Biochemist: The target is a MoaD/ThiS family protein from Alphaproteobacteria: MAQEREVTLYGKLADPMGALVRVGGGEHEEPVCAVRARVAALEPRLGELLADPRVRACIDGTMATDGALVGPGHSVEFIPVVSGG

The starting design is an 87-residue minibinder: SPVLNRKIYDEFADYLNKIDFEKDFDAEEIIDALREVLKGNPELGEKYAKDIKKLLDDFKKRDKTKKERRRFKRMLISYVKYVLLEN

This is the structural model for those sequences.
């Protein structure tokens, strides 16, 4: 069955579309980078924010690299890791 | 110092594990605890306090299920481990 993947956006990432978005691919195993690309395509301003390499991802609450595989039904969280500076 | 950072992480993670994120939590209390474990490096303590405060504030703004609260606890512990031990 086709299902959406829940994605949570923290900090300034929430400015363009809010803190919660849903994207396709939730029925598949796929790398985090595919999820990042799909979210980035939703809105150009969000795409620019997500391009910052200091924006880290979590898979269902666990920090992960862009190459890590997110399984069916698991969520992804994007977090800007920026301390003043 | 990796040894000192490990001790700081262990202490703060132990504190976080005692918090029931399935109930309301006090963001300022968590930040005060972070500052305390990092009191030997106050500049770093304030830098991480700023980042973590924002995560806590963003999370508190939303309606949350128990599953989302458990996920957030995992994420917070995972994030702290990353910034203290792996970066």

How does it sit?

Structural biologist: Helices 3 and 4 face the target. The binder's Leu55 and Met75 pack against target Tyr10 and Ile79, while its Arg71 and Arg74 meet an acidic patch. Every structure here is computed, and every verdict on binding is a prediction from a modelled interface, not a measurement.

Biochemist: Binder Lys50, in helix 3, grazes target Gly84. What's the verdict on K50R?

Structural biologist: Neutral: predicted binding is about the same. Arginine finds no steady partner, so this position seems peripheral. The starting design remains the parent.

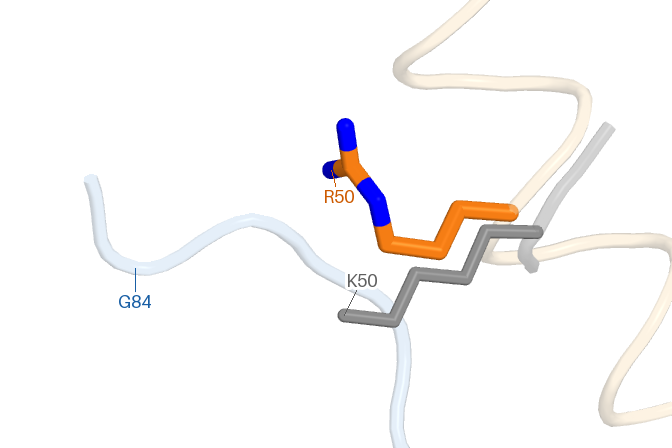
K50R near target Gly84, with the old side chain gray, the new one orange and target residues blue. Only one of the repeated predictions is pictured each time, with dashes for its possible hydrogen bonds; the text follows the consensus of the predictions, so the two can differ.

Biochemist: Phe72, in helix 4, rests on target Tyr10. Would F72W disrupt binding?

Structural biologist: Yes, predicted binding weakens. Tryptophan still meets Tyr10, but binder Arg71 and Arg74 lose their salt bridges to target Asp60. The larger ring may nudge the helix out of place.

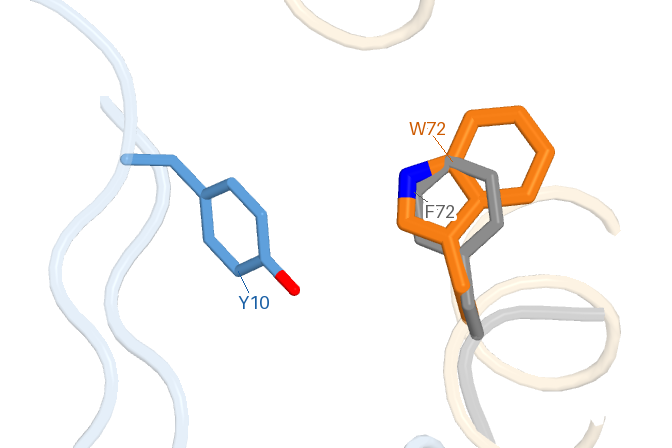
F72W beside target Tyr10.

Biochemist: Glu68, also in helix 4, lies near target Glu6. Is E68K an improvement or a regression?

Structural biologist: A predicted improvement, and it becomes the parent. Lysine hardly reaches Glu6, so the benefit probably comes from removing repulsion between like charges.

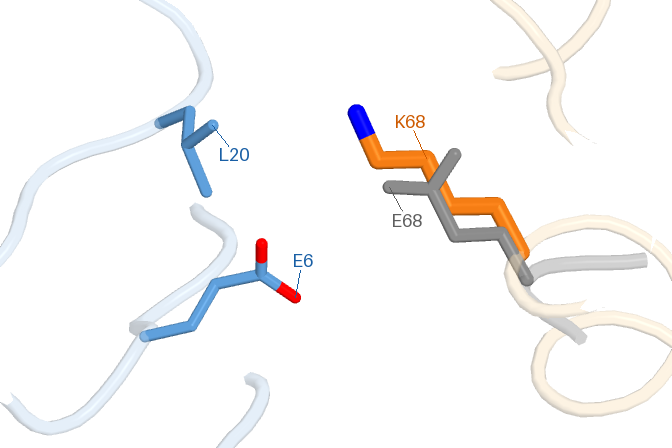
E68K with target Glu6 and Leu20.

Biochemist: In helix 3, Lys47 touches target Ser83 and Gly84, while Asp58 touches target Tyr10 and hydrogen-bonds to the Gly11 backbone. Which way would K47Y/D58T move binding?

Structural biologist: Sharply downward, in the prediction. Threonine keeps aspartate's contacts, but tyrosine lies farther along the target's tail, on Gly84 and Gly85, and binder Asp51 loses its hydrogen bond to target Ser83. The tail may be displaced, though neither change can be blamed alone.

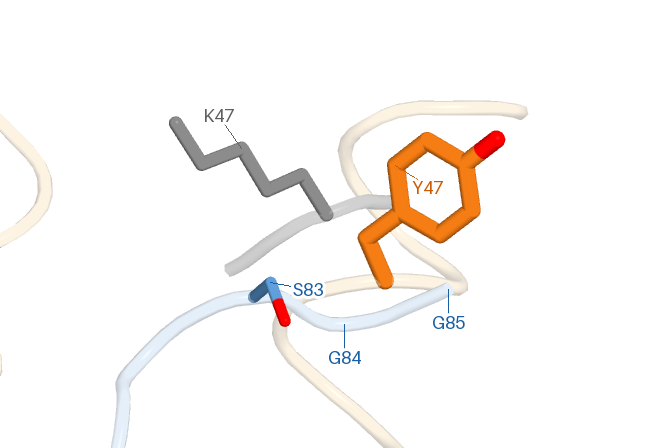
K47Y with target Ser83, Gly84 and Gly85.

Biochemist: Asp51, in helix 3, touches target Val82 and hydrogen-bonds to the Ser83 backbone. Is D51H a gain-of-affinity substitution?

Structural biologist: Yes, predicted affinity improves, and this is the new parent. Histidine packs against target Pro80 and Val82 and bonds to the Pro80 backbone, while binder Lys47 takes over the Ser83 bond. A ring plausibly suits this nonpolar stretch better than a carboxylate.

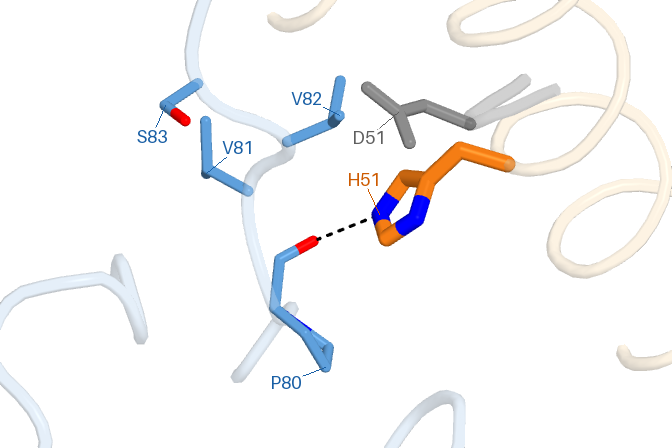
D51H along target Pro80 to Ser83.

Biochemist: Lys47 now also touches target Val82. Tyr82, in the binder's helix 4, bonds to target Arg56 and lies against it, Met63 and Val81. Tell me whether K47S/Y82E gains or loses affinity.

Structural biologist: It loses predicted affinity. Glutamate forms a salt bridge with Arg56 but gives up the ring's packing, and serine only brushes the tail. The charge pair apparently cannot repay the combined losses.

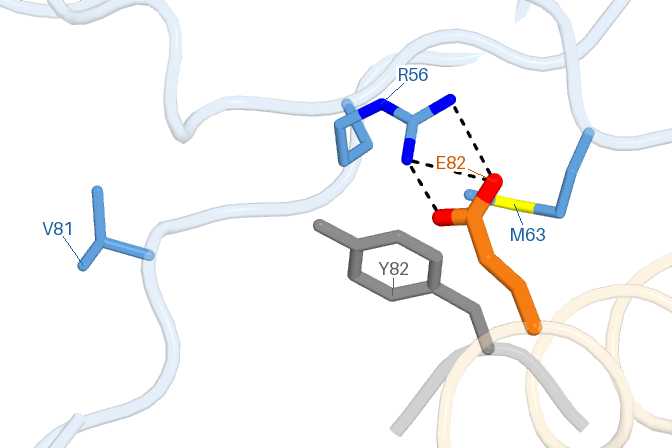
Y82E with target Arg56, Met63 and Val81.

Biochemist: Binder Arg71 forms salt bridges with target Glu6, Asp60 and Glu77, and bonds to Ser75. What's the verdict on R71H/Y82A, which also removes that tyrosine ring?

Structural biologist: Very unfavourable, with much weaker predicted binding. Histidine merely touches Asp60, and alanine scarcely reaches target Arg56 or Met63. Lost charge pairing and lost packing could both contribute.

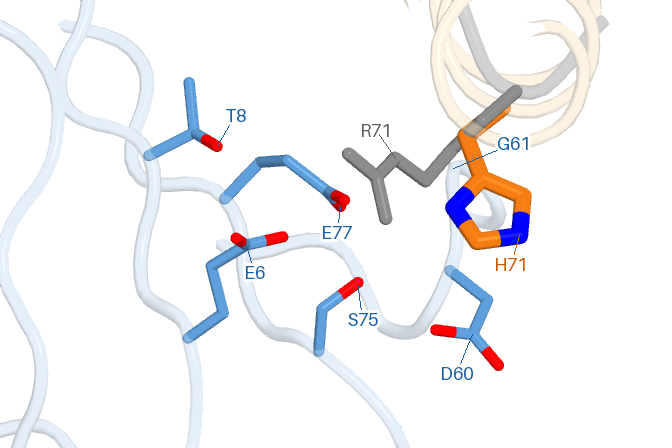
R71H with target Glu6, Asp60, Ser75, Glu77 and their neighbours.

Biochemist: Tyr79, in helix 4, packs against target Ile79 and Val81 and bonds to the Val82 backbone. Would Y79F disrupt binding?

Structural biologist: Yes, modelled binding is weaker. Phenylalanine contacts target Met63 and Val82 instead, and other binder hydrogen bonds to the tail disappear. The hydroxyl likely helps pin that tail.

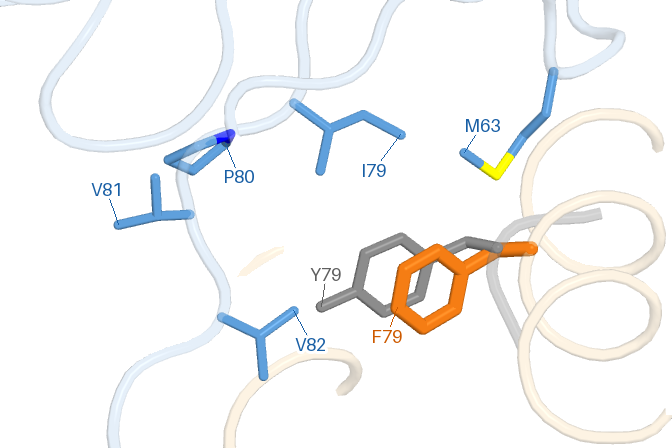
Y79F with target Met63 and Ile79 to Val82.

Biochemist: Met75, in helix 4, nestles among target Tyr10, Cys58, Gly61 and Ile79. Is M75F/Y79F, again without that hydroxyl, an improvement or a regression?

Structural biologist: A large predicted regression, with no reliable placement of the binder. Y79F alone is less damaging, so a rigid ring probably fits poorly where flexible methionine sits.

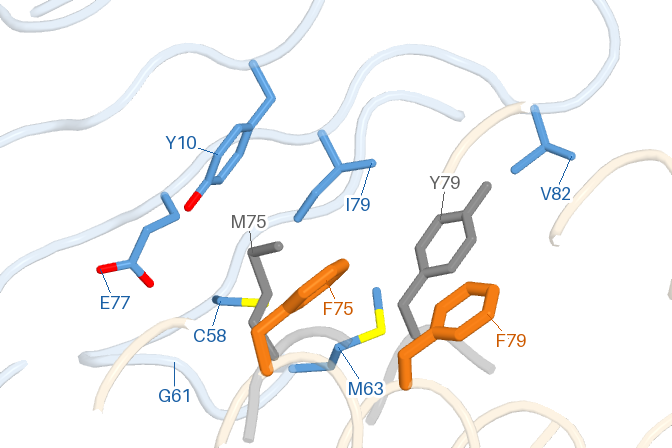
M75F/Y79F with target residues including Tyr10, Cys58, Gly61 and Ile79.

Biochemist: Back to Lys47, which touches target Val82 and bonds to the Ser83 backbone. In what direction, if any, would K47L move binding?

Structural biologist: Predicted binding stays put, and so does the parent. Leucine keeps the Val82 contact without the hydrogen bond, which suggests nonpolar packing is enough here.

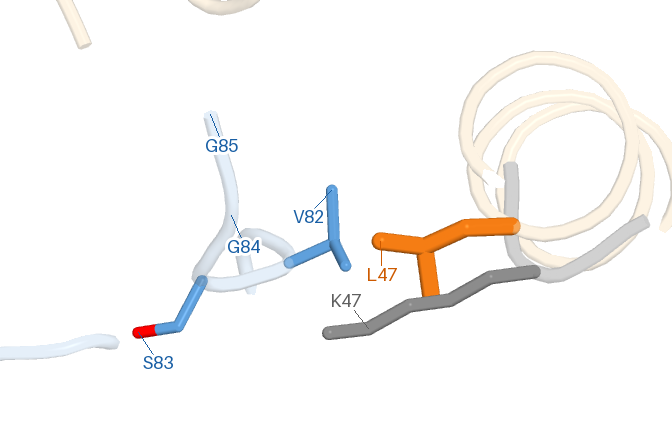
K47L along target Val82 to Gly85.

Biochemist: Arg62, in the loop between the helices, bonds to the backbone of target Leu9 and lies against Tyr10 and Ala19. Does R62P raise affinity?

Structural biologist: No, it greatly reduces predicted affinity. Proline makes no lasting target contact. It lacks arginine's reach and hydrogen-bond donors, and may also distort the loop.

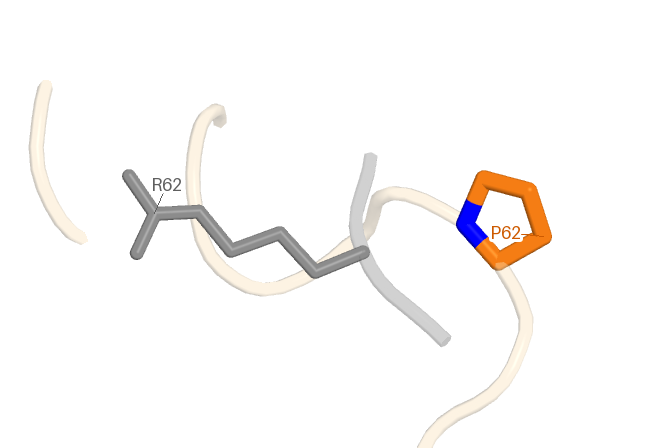
R62P, with the old binder laid onto the new pose and no target residue close enough to draw.

Biochemist: Leu55, in helix 3, packs against target Tyr10 and Ile79, and binder Tyr79 holds the tail. Does L55A/Y79L gain or lose affinity?

Structural biologist: It loses a great deal of predicted affinity, and no dependable binding arrangement emerges. Shrinking both side chains probably hollows out the hydrophobic centre, but their shares can't be separated.

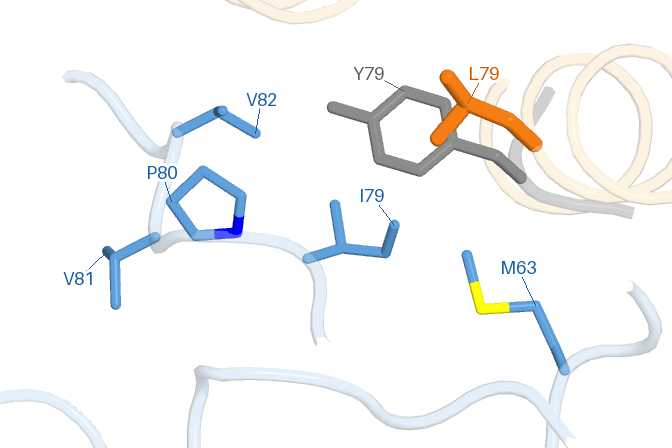
Y79L with target Met63 and Ile79 to Val82.

Biochemist: Lys47 still contacts target Val82 and Ser83, and Asp58 bonds to the backbone of target Gly11. What's the verdict on K47L/D58Q?

Structural biologist: Favourable: predicted binding improves, and both changes enter the parent. Leucine rests on Val82, while the longer, uncharged glutamine keeps the Gly11 bond and adds packing there. Since K47L alone is neutral, D58Q is the likelier source of the gain.

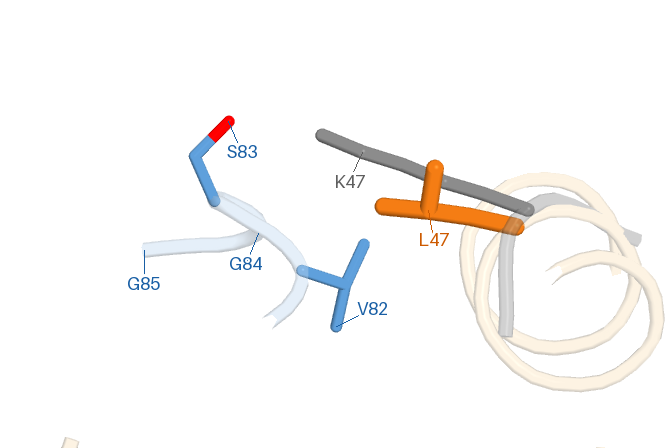
K47L, here paired with D58Q, along target Val82 to Gly85.

Biochemist: In this parent, Arg71 pairs with target Glu6 and Glu77, bonds to Ser75 and touches Asp60. Would R71N disrupt binding?

Structural biologist: Yes, severely, by the prediction. Asparagine retains only the Asp60 contact, and binder Arg74 loses its salt bridge there too. The acidic patch seems to need a long, positive side chain.

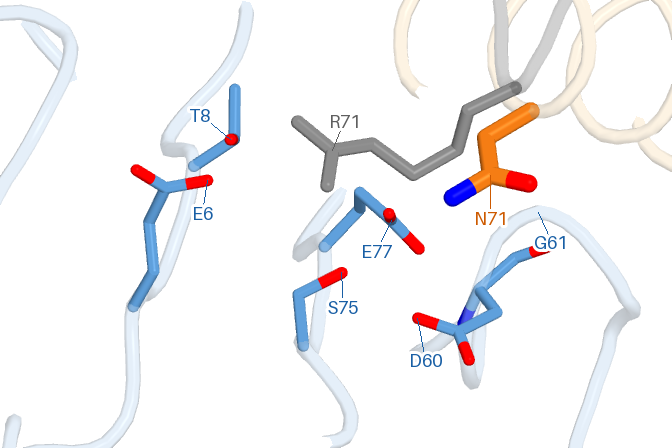
R71N with target Glu6, Asp60, Ser75, Glu77 and their neighbours.

Biochemist: Leu47 rests on target Val82, while the binder's loop residue Thr65 has no regular target partner. Is L47K/T65S an improvement or a regression?

Structural biologist: A large predicted regression. Lysine still touches Val82 and serine stays clear of the target, so their own contacts don't explain it. Binder Arg62 does lose target Leu9 and Tyr10, hinting at a shifted loop.

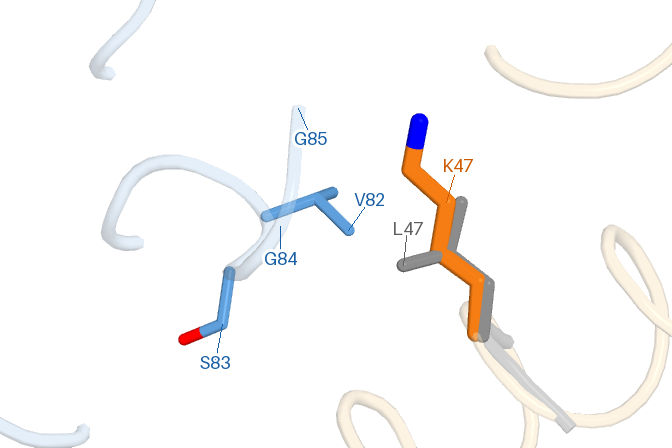
L47K along target Val82 to Gly85.

Biochemist: Arg62 contacts target Leu9, Tyr10 and Ala19, and Tyr82 bonds to target Arg56 while covering Met63 and Val81. Which way would R62M/Y82F move binding?

Structural biologist: Downward, as modelled. Methionine touches only target Thr8, while phenylalanine keeps the ring's packing. Both give up hydrogen bonding, so either could be responsible.

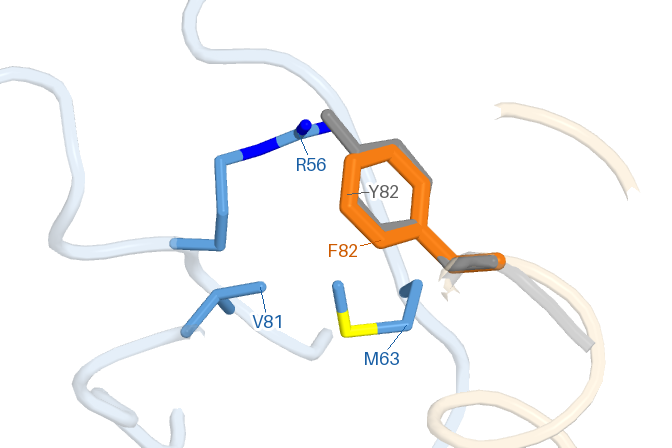
Y82F, here paired with R62M, with target Arg56, Met63 and Val81.

Biochemist: Is Y82F alone, removing the hydroxyl that meets target Arg56, a gain-of-affinity substitution?

Structural biologist: No, predicted affinity is essentially unchanged, and the parent stays. The ring keeps its packing, so the hydroxyl looks dispensable. That points to R62M as the cause of the previous loss.

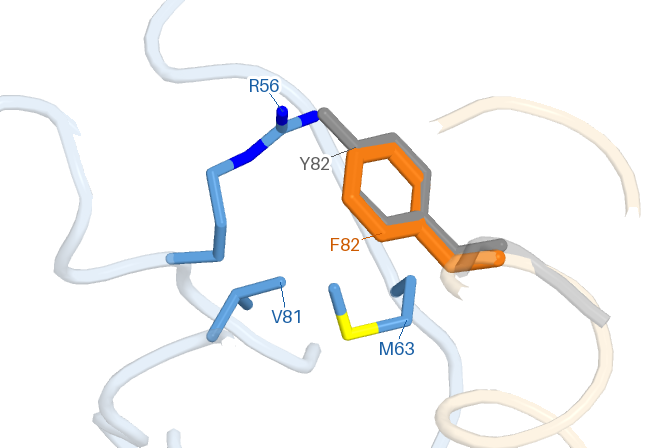
Y82F with target Arg56, Met63 and Val81.

Biochemist: Which design comes out best overall?

Structural biologist: The one carrying K47L/D51H/D58Q/E68K, with a confidently modelled interface and far better predicted binding than the start: SPVLNRKIYDEFADYLNKIDFEKDFDAEEIIDALREVLKGNPELGELYAKHIKKLLDQFKKRDKTKKKRRRFKRMLISYVKYVLLEN

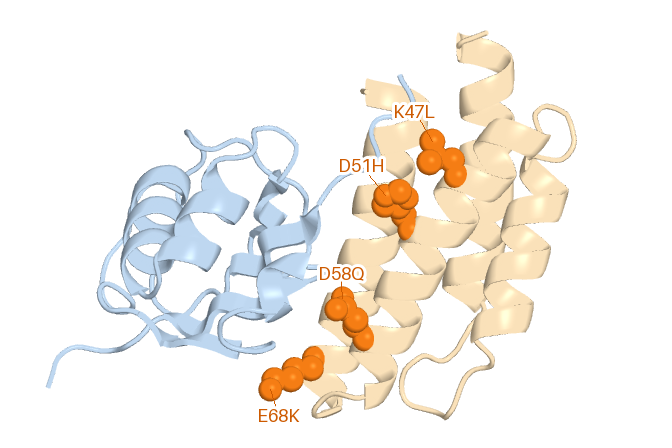
The final complex, with the target pale blue, the binder pale orange and side chains that differ from the start as orange spheres.

Biochemist: So what does this target want from a binder?

Structural biologist: The predictions favor a snug hydrophobic centre of binder Leu55, Phe72 and Met75 around target Tyr10, without larger rings at 72 or 75. They favor a long cation, Arg71, facing the target's acidic patch, and no acid at binder position 68.

Along the target's tail they prefer binder His51 and Tyr79 with its hydroxyl, while position 47 accepts leucine or, in some backgrounds, lysine. Binder position 82 seems to need an aromatic ring over target Arg56 and Met63, with the hydroxyl optional. Binder Gln58 and Arg62 suit the exposed backbone at target Gly11 and Leu9. The things to avoid are shortening Arg71, replacing Arg62, disturbing its loop and trimming the hydrophobic centre.